# A nanobody against a Bacteroidota acyl carrier protein

The target, acyl carrier protein from Bacteroidota: MERDELLEMAREEIFDKMHEFNYINNIEVIDDVREDSNLSSDLAMDIFDLLEVLMGIEEKMDIRIPDDVFGDKSVDELTVGIFVDMLYDWFKSK

The starting nanobody, numbered sequentially along its chain: EVQLVESGGGLVQPGGSLRLSCAASGRTFSDYKVGWFRQAPGKGRELVASISSDGGSTYYPDSVEGRFTISRDNAKRMVYLQMNSLRAEDTAVYYCAAYRAGGGIGTGFYWGQGTQVTVSS

This is the structural model for those sequences.
């Protein structure tokens, strides 16, 4: 799997999850989910929203992503790009 | 650190009801947001309800909205999932999970072992 493919999958999962809550987060189209978007301050995601996104990626790839991939980072420390980089690094290391 | 144990699963007919319990042990349960997740065979886990640490905010996806109700009793260290109008597609293992506000993603999250719910005629 290429990083660009993982990025687009992640953007789609984030959009699908967070579009439901557009009254809070102003996510109207997939282009609103940018690589530099902060998951918390820009996309209004909390930890359970992030878990839902991870679970969507697990299902699409038919894999199990360990809970500890992100270590001590909090949701407000992640952009879409950092989230994808950390997943991609884990995926390459398995 | 929190340990979670689910109970209340079982076999039920379509249209029936079950109440799941999540018993917590360990420190400061009142600091944790709690969610119920489910996993059907061959599928990923999905969130079916969550509740804020003080119980003031709840969330449900459309698939269960109006049928499932999450609640908590912080004095007893319990979270409950009342499931009504059950359907065959609700068949899954149900897990509770707890997350401490301000914790890291990989270090602040705890899962129970799961309880089986089977909806079958």

All structures and binding effects described here were computed, not measured.

## Trial 1: Lys33Leu

The Lys33Leu variant was expected to bind the target more tightly than the starting nanobody. In CDR1, Lys33 had formed a salt bridge with target Asp46 and rested against target Phe48. Leucine kept only the contact with the aromatic ring, which suggested that the bridge was dispensable. Elsewhere, binder Arg45 was no longer near the like-charged target Arg64, and binder Trp111 lost its hydrogen bond to target Asp67. The variant became the working design.

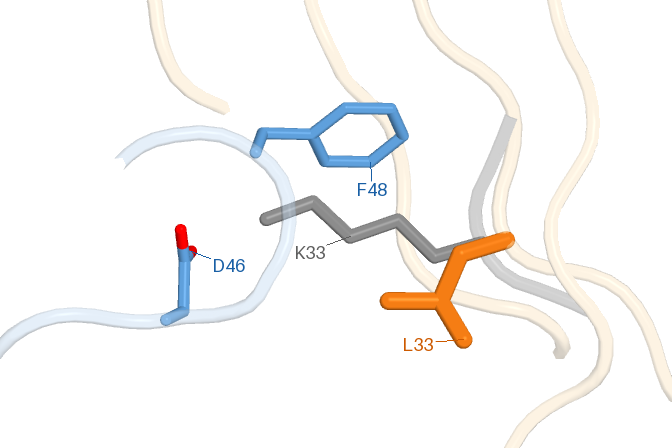
Lys33Leu beside target Asp46 and Phe48, with the old side chain in gray, the new one in orange and target residues in blue. These views use one predicted model apiece and draw its polar contacts as dashes; the text counts only contacts that most of the models share.

## Trial 2: Val34Met/Tyr99Pro/Gly104Asn/Ile105Val

Swapping in Val34Met/Tyr99Pro/Gly104Asn/Ile105Val was predicted to leave a far weaker binder than the working design. In CDR3, Tyr99 had lain against target Ile47, and Ile105 had occupied a hydrophobic patch around target Ile47, Leu50 and Phe70. The other two positions had been marginal. Proline may have distorted the loop, but the variant could not be placed reliably, and no mutation could be singled out.

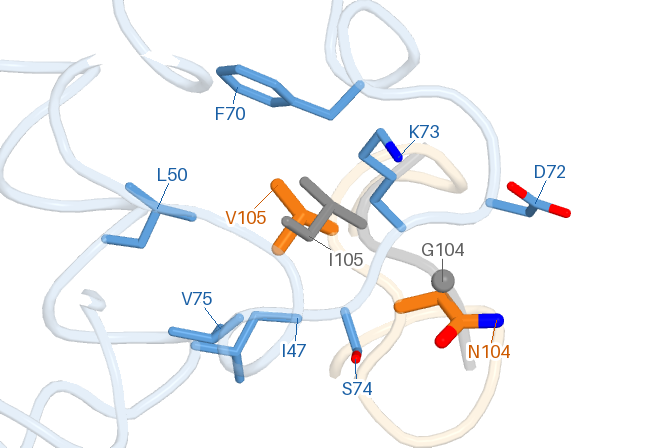
Ile105Val and Gly104Asn, with target Ile47, Leu50, Phe70 and Asp72.

## Trial 3: Tyr59Phe

Predicted binding with Tyr59Phe held at about the level of the working design. Either ring at this CDR2 position lay against target Phe21, so the hydroxyl appeared to add little. Tyrosine was retained.

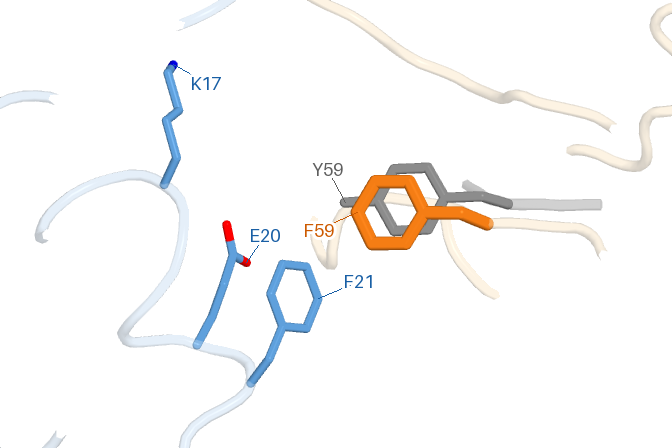
Tyr59Phe near target Lys17, Glu20 and Phe21.

## Trial 4: Gly108Ser

The Gly108Ser variant was expected to bind about as tightly as the working design. Gly108 in CDR3 had grazed target Asp67, whereas serine found no consistent partner. Binder Tyr59, Thr107 and Trp111 gained hydrogen bonds to the target, but binder Leu47 lost one and Ile105 parted from target Leu78. These changes may have offset each other, and glycine stayed.

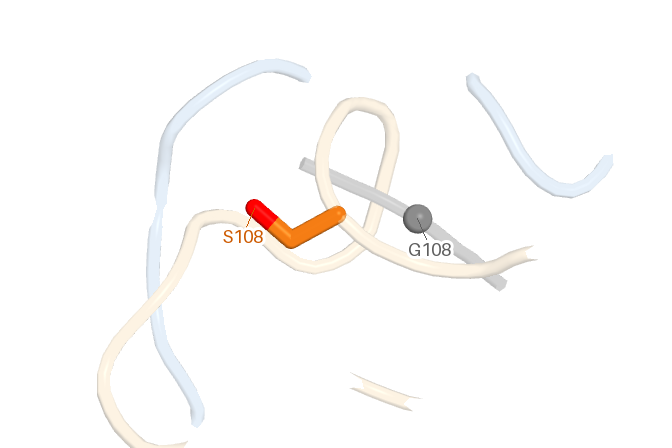
Gly108Ser, with the old binder overlaid on the new pose and no target residue near enough to draw.

## Trial 5: Val34Ile/Tyr59Arg/Gly104Asp/Phe109Glu

Introducing Val34Ile/Tyr59Arg/Gly104Asp/Phe109Glu gave a weaker predicted binder than the working design. Arg59 traded contact with target Phe21 for Ile24 and formed salt bridges with target Asp46 and Asp49. Ile34 remained peripheral.

In CDR3, however, Asp104 lay against target Asp72, and Glu109 approached target Asp67 while giving up the phenylalanine's contacts with target Ile47 and Phe48. Placing acids beside acids and losing nonpolar contact plausibly outweighed the new bridges, although the effects were not separated.

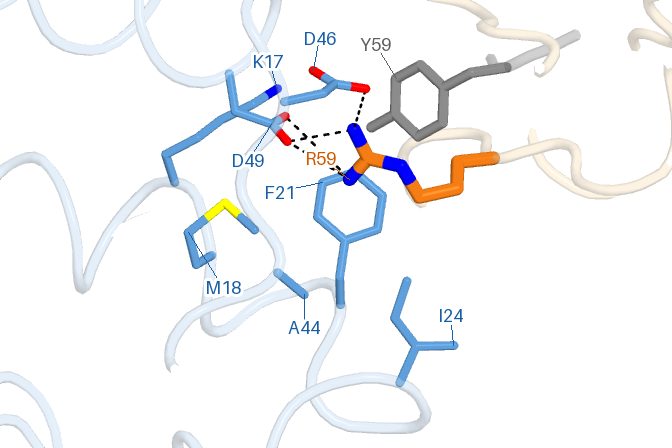
Tyr59Arg among target Phe21, Ile24, Asp46 and Asp49.

## Trial 6: Gly35Pro/Gly106Ser/Gly108Trp/Phe109Tyr

Computed binding with Gly35Pro/Gly106Ser/Gly108Trp/Phe109Tyr worsened sharply, and no trustworthy complex emerged. In the working design, Gly106 shared a backbone hydrogen bond with target Gly71, and Phe109 covered target Ile47, Phe48 and Leu51. Replacing three glycines across CDR1 and CDR3 may have restricted the backbone or crowded the interface.

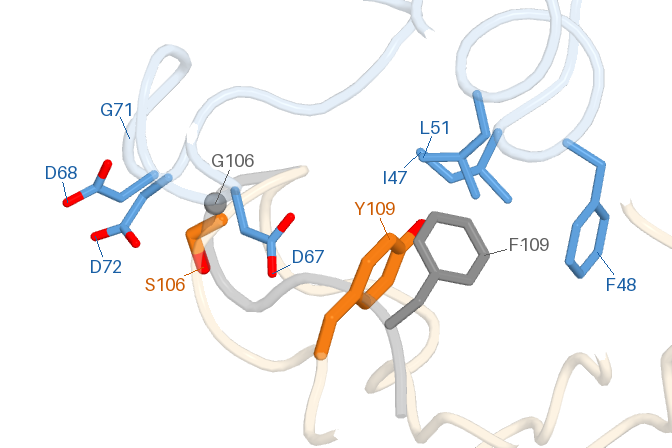
Gly106Ser and Phe109Tyr, with target Ile47, Phe48, Leu51 and Gly71.

## Trial 7: Tyr99Ser

The Tyr99Ser variant was expected to bind more weakly than the working design. Its placement on the target was uncertain, so no new contacts could be assigned. A small, polar serine was probably a poor substitute for the ring that had covered target Ile47.

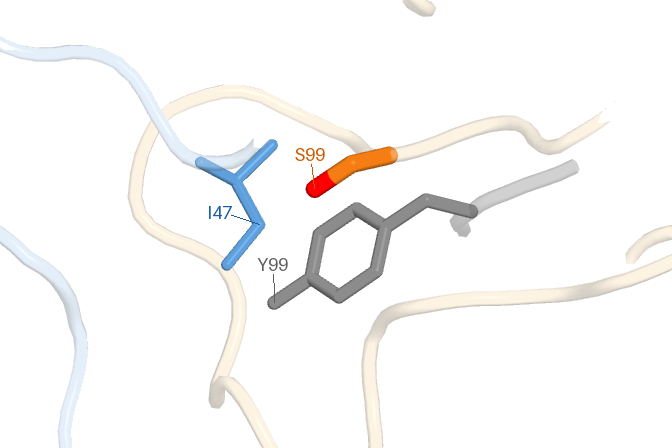
Tyr99Ser beside target Ile47.

## Trial 8: Val34Ala/Ile105Phe/Gly106His/Thr107Tyr

Swapping in Val34Ala/Ile105Phe/Gly106His/Thr107Tyr was predicted to make the working design a much weaker binder. Three of the mutations put rings into the CDR3 segment whose backbone had bonded to target Gly71 and Lys73, while the fourth shortened a peripheral CDR1 residue. The segment may have lacked room for such bulk, but there was no dependable pose to confirm this.

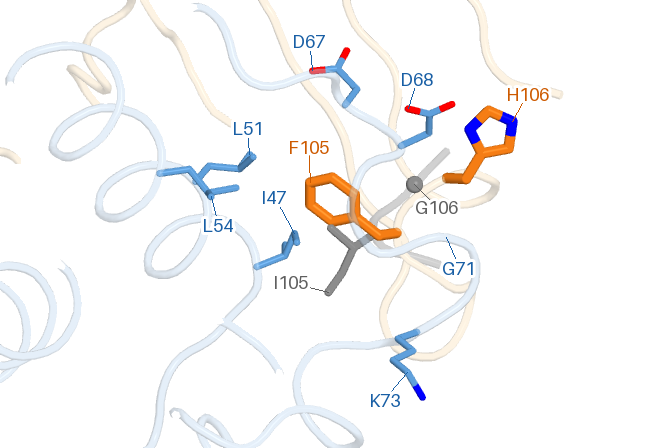
Ile105Phe and Gly106His, with target Ile47, Leu51, Gly71 and Lys73.

## Trial 9: Ile105Leu

Modelled binding with Ile105Leu worsened relative to the working design. Leucine preserved the backbone hydrogen bond to target Lys73 and most of isoleucine's contacts, but no longer met target Val75. Because the two side chains are isomers, the result pointed to shape: branching at the beta carbon may have suited this patch better. The working design still carried only Lys33Leu.

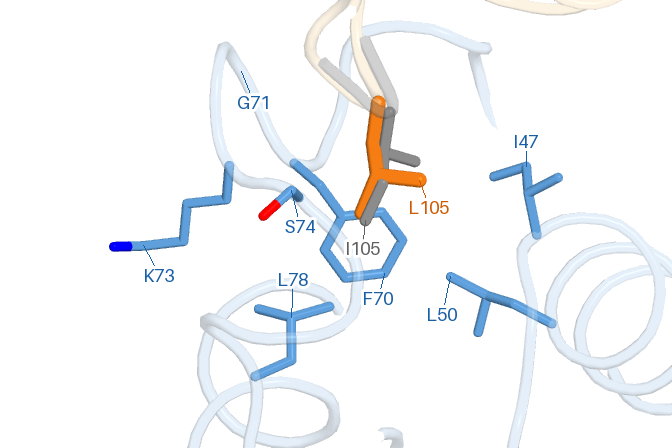
Ile105Leu among target Ile47, Leu50, Phe70, Lys73 and Leu78.

## Trial 10: Tyr99Phe

The Tyr99Phe variant was expected to bind more tightly than the working design. Both rings lay against target Ile47, and the only other change was that binder Leu47 no longer packed against target Glu52. The contacts therefore did not explain the gain, though shedding a hydroxyl beside a nonpolar surface may have lowered the cost of displacing water. The mutation was carried forward.

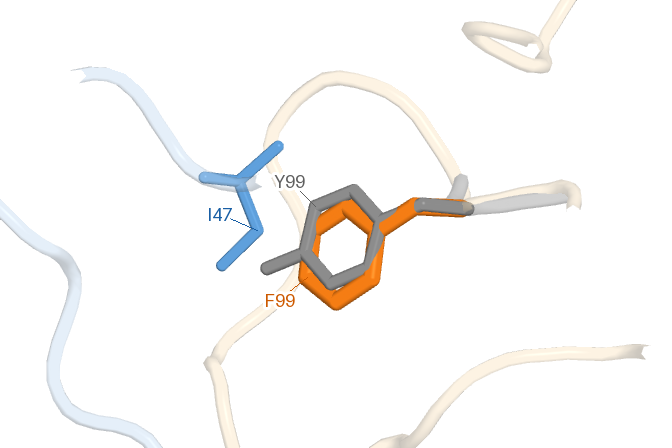
Tyr99Phe beside target Ile47.

## Trial 11: Ser50Lys/Ala97Val/Ile105Val/Phe109Leu

Introducing Ser50Lys/Ala97Val/Ile105Val/Phe109Leu gave a stronger predicted binder than the working design. In CDR2, Lys50 retained serine's contact with target Phe48 and added salt bridges to target Asp46 and Asp49. Lysine's hydrocarbon stem and charged tip seemed well matched to an aromatic ring flanked by acids. In CDR3, Val97 settled against target Phe48, which alanine had scarcely reached.

The smaller Val105 kept target Ile47, Leu50, Phe70 and Val75 as neighbors but lost Leu78, and Leu109 exchanged target Phe48 for Asp67. Framework Arg45 gained a salt bridge to target Glu58, although it again approached target Arg64. All four mutations entered the working design, with the credit belonging to the set.

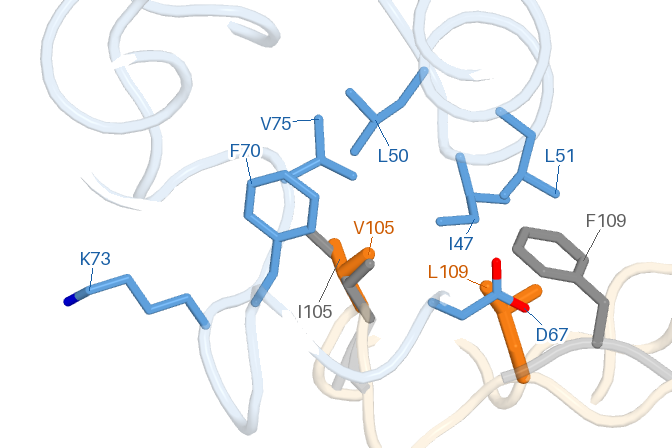
Ile105Val and Phe109Leu, with target Ile47, Leu50, Leu51, Asp67 and Phe70.

## Trial 12: Gly103Ser

Predicted binding with Gly103Ser stayed near that of the working design. Both residues merely brushed target Ser74, consistent with a CDR3 position at the margin of the interface. The mutation was not kept.

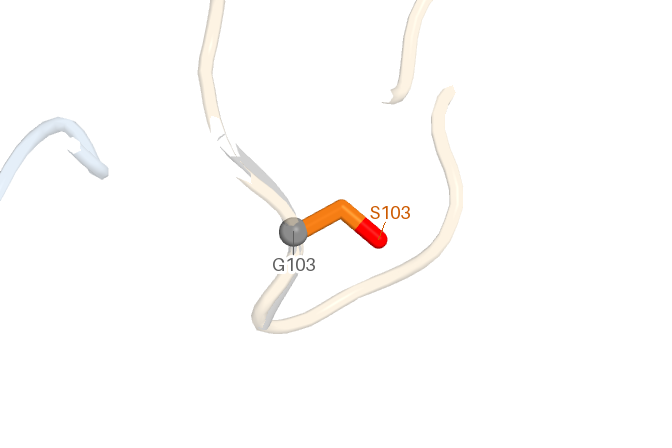
Gly103Ser, with no target residue close enough to be shown.

## Trial 13: Leu109Pro

The Leu109Pro variant was expected to bind far more weakly than the working design. Proline still touched target Asp67 but lost target Ile47 and Leu51. Nearby, binder Thr107 lost its hydrogen bonds to target Gly71 and Asp72. Proline's constrained backbone thus appeared to disturb the neighboring loop in addition to removing hydrophobic contact.

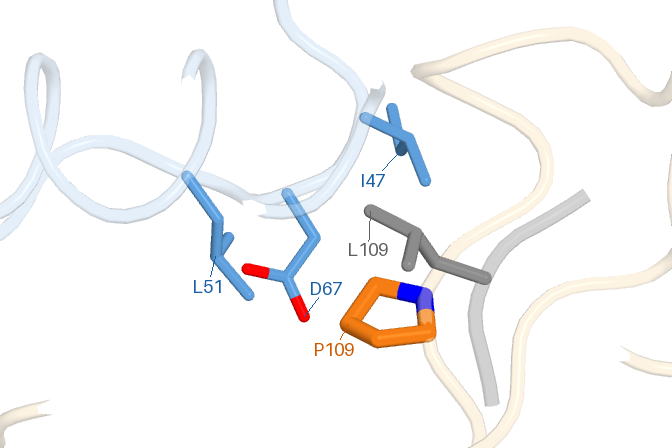
Leu109Pro near target Ile47, Leu51 and Asp67.

## Trial 14: Leu33Tyr

Swapping in Leu33Tyr was predicted to leave a binder about as good as the working design. Tyrosine leaned on target Phe48 as leucine had, and its larger ring found no additional partner. Leucine remained.

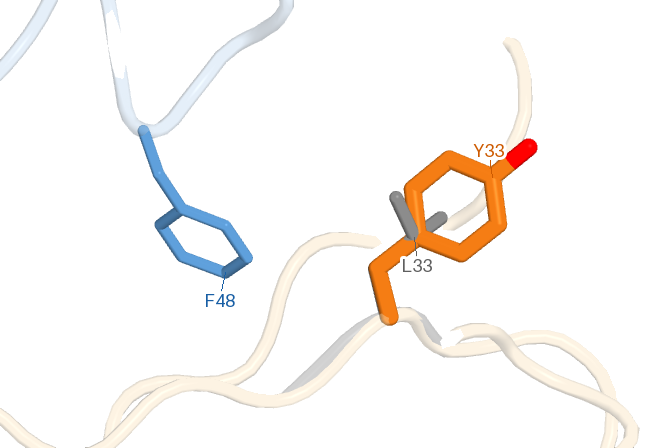
Leu33Tyr beside target Phe48.

## Trial 15: Leu33Lys

Computed binding with Leu33Lys held roughly level with the working design. The restored lysine contacted target Phe48 without recovering its original salt bridge to target Asp46, perhaps because binder Lys50 now engaged that acid. Leucine was retained, but its earlier advantage seemed to have depended on the surrounding sequence.

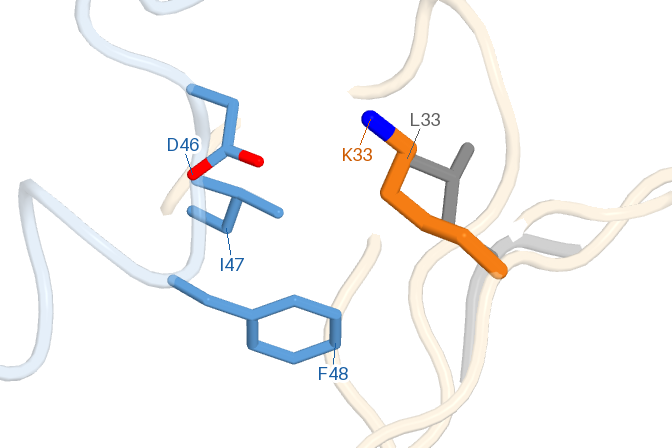
Leu33Lys near target Asp46, Ile47 and Phe48.

## Trial 16: Leu33Thr/Phe99Tyr/Thr107Asn/Leu109Tyr

The Leu33Thr/Phe99Tyr/Thr107Asn/Leu109Tyr variant was expected to bind much more weakly than the working design. Tyr99 and Tyr109 formed hydrogen bonds to target Asp46 and Asp67, respectively. However, Thr33 hardly reached target Phe48, and Asn107 lacked threonine's hydrogen bonds to target Gly71 and Asp72. Binder Val105 also lost target Ile47, and binder Arg45 lost its salt bridge. The new polar contacts apparently could not repay these combined losses.

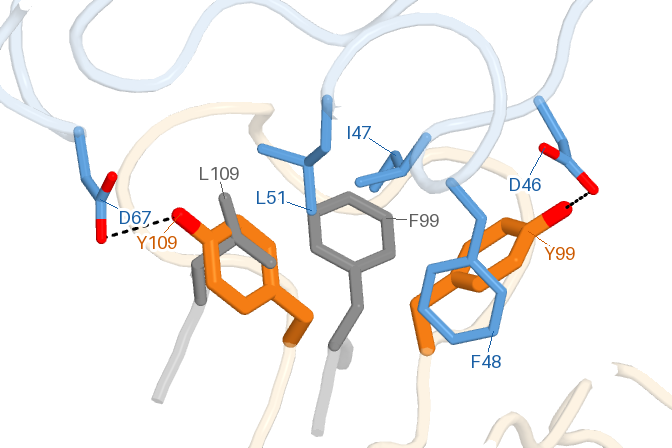
Leu109Tyr and Phe99Tyr, with target Asp46, Ile47, Phe48, Leu51 and Asp67.

## Trial 17: Phe99Leu

Introducing Phe99Leu gave a far weaker predicted binder than the working design. Leucine still met target Ile47, so the contacts offered no clear explanation. Together with the earlier serine variant, the result suggested that this position needed a broad aromatic face and that hydrophobicity alone was insufficient.

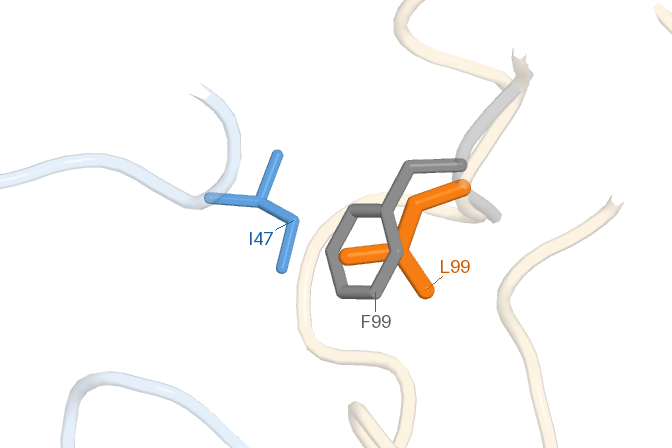
Phe99Leu beside target Ile47.

## Trial 18: Gly35Ala

Modelled binding with Gly35Ala improved over the working design. Glycine at this CDR1 position had only skirted target Phe48, whereas alanine packed against it, and binder Leu47 ceased to do so. The added methyl group probably filled a small gap beside the ring. The mutation was carried forward.

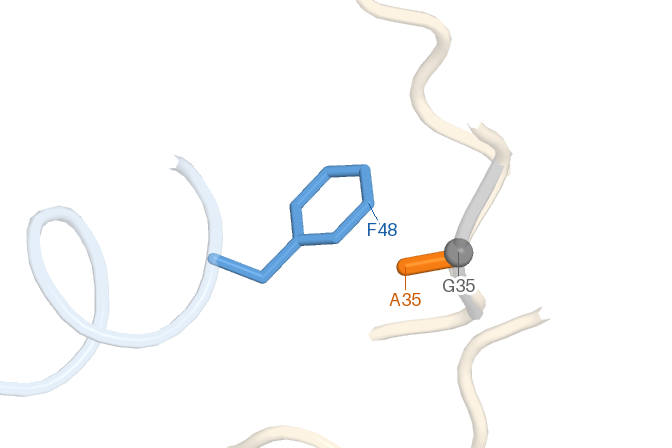
Gly35Ala beside target Phe48.

## Trial 19: Phe99Thr

The Phe99Thr variant was expected to bind far more weakly than the working design. Threonine touched target Phe48 as well as Ile47, so the loss could not be traced to a missing partner. The result again fitted a preference for an aromatic ring, and phenylalanine stayed.

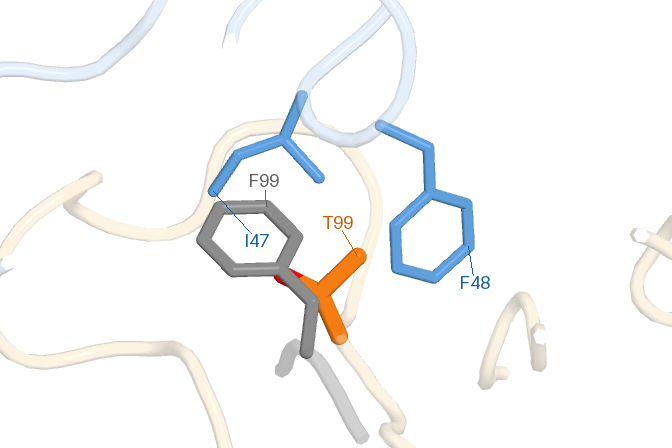
Phe99Thr near target Ile47 and Phe48.

## The final design

The best design was that of trial 18, Lys33Leu/Gly35Ala/Ser50Lys/Ala97Val/Tyr99Phe/Ile105Val/Phe109Leu. It was predicted to bind far better than the starting nanobody, and its interface was modelled with confidence.

Its sequence: EVQLVESGGGLVQPGGSLRLSCAASGRTFSDYLVAWFRQAPGKGRELVAKISSDGGSTYYPDSVEGRFTISRDNAKRMVYLQMNSLRAEDTAVYYCVAFRAGGGVGTGLYWGQGTQVTVSS

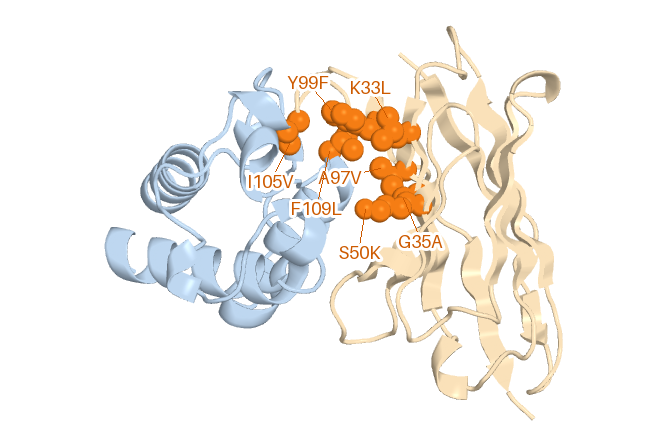
The whole final complex, with the target in pale blue, the binder in pale orange and side chains that differ from the start as orange spheres.

## What the target wanted from a binder

The predictions favored closely fitted nonpolar side chains around target Ile47, Phe48 and Leu51. On the binder, this meant alanine at 35 and phenylalanine at 99, along with Val97 and Leu109 from the jointly adopted set. Position 105 did best with a beta-branched residue facing target Ile47, Leu50 and Phe70. Framework Phe37 and Trp111 extended the contact to target Met55.

Polar contacts bordered this core. In the favored design, binder Lys50 paired with target Asp46 and Asp49, and binder Arg45 with target Glu58. The backbone of binder Val105, Gly106 and Thr107 bonded to target Gly71 and Lys73, with Thr107 also bonding to target Asp72. Binder position 33 ultimately tolerated leucine, tyrosine or lysine, position 59 accepted tyrosine or phenylalanine, and serine at 103 or 108 made little difference.

The predictions disfavored nonaromatic residues at binder position 99, leucine at 105 and proline at 109. Less directly, the combined mutations argued against acids facing target Asp67 and Asp72, and against bulky rings at binder positions 105 to 107. Extra hydrogen bonds or salt bridges did not improve predicted binding in the variants that also gave up several nonpolar contacts in the core.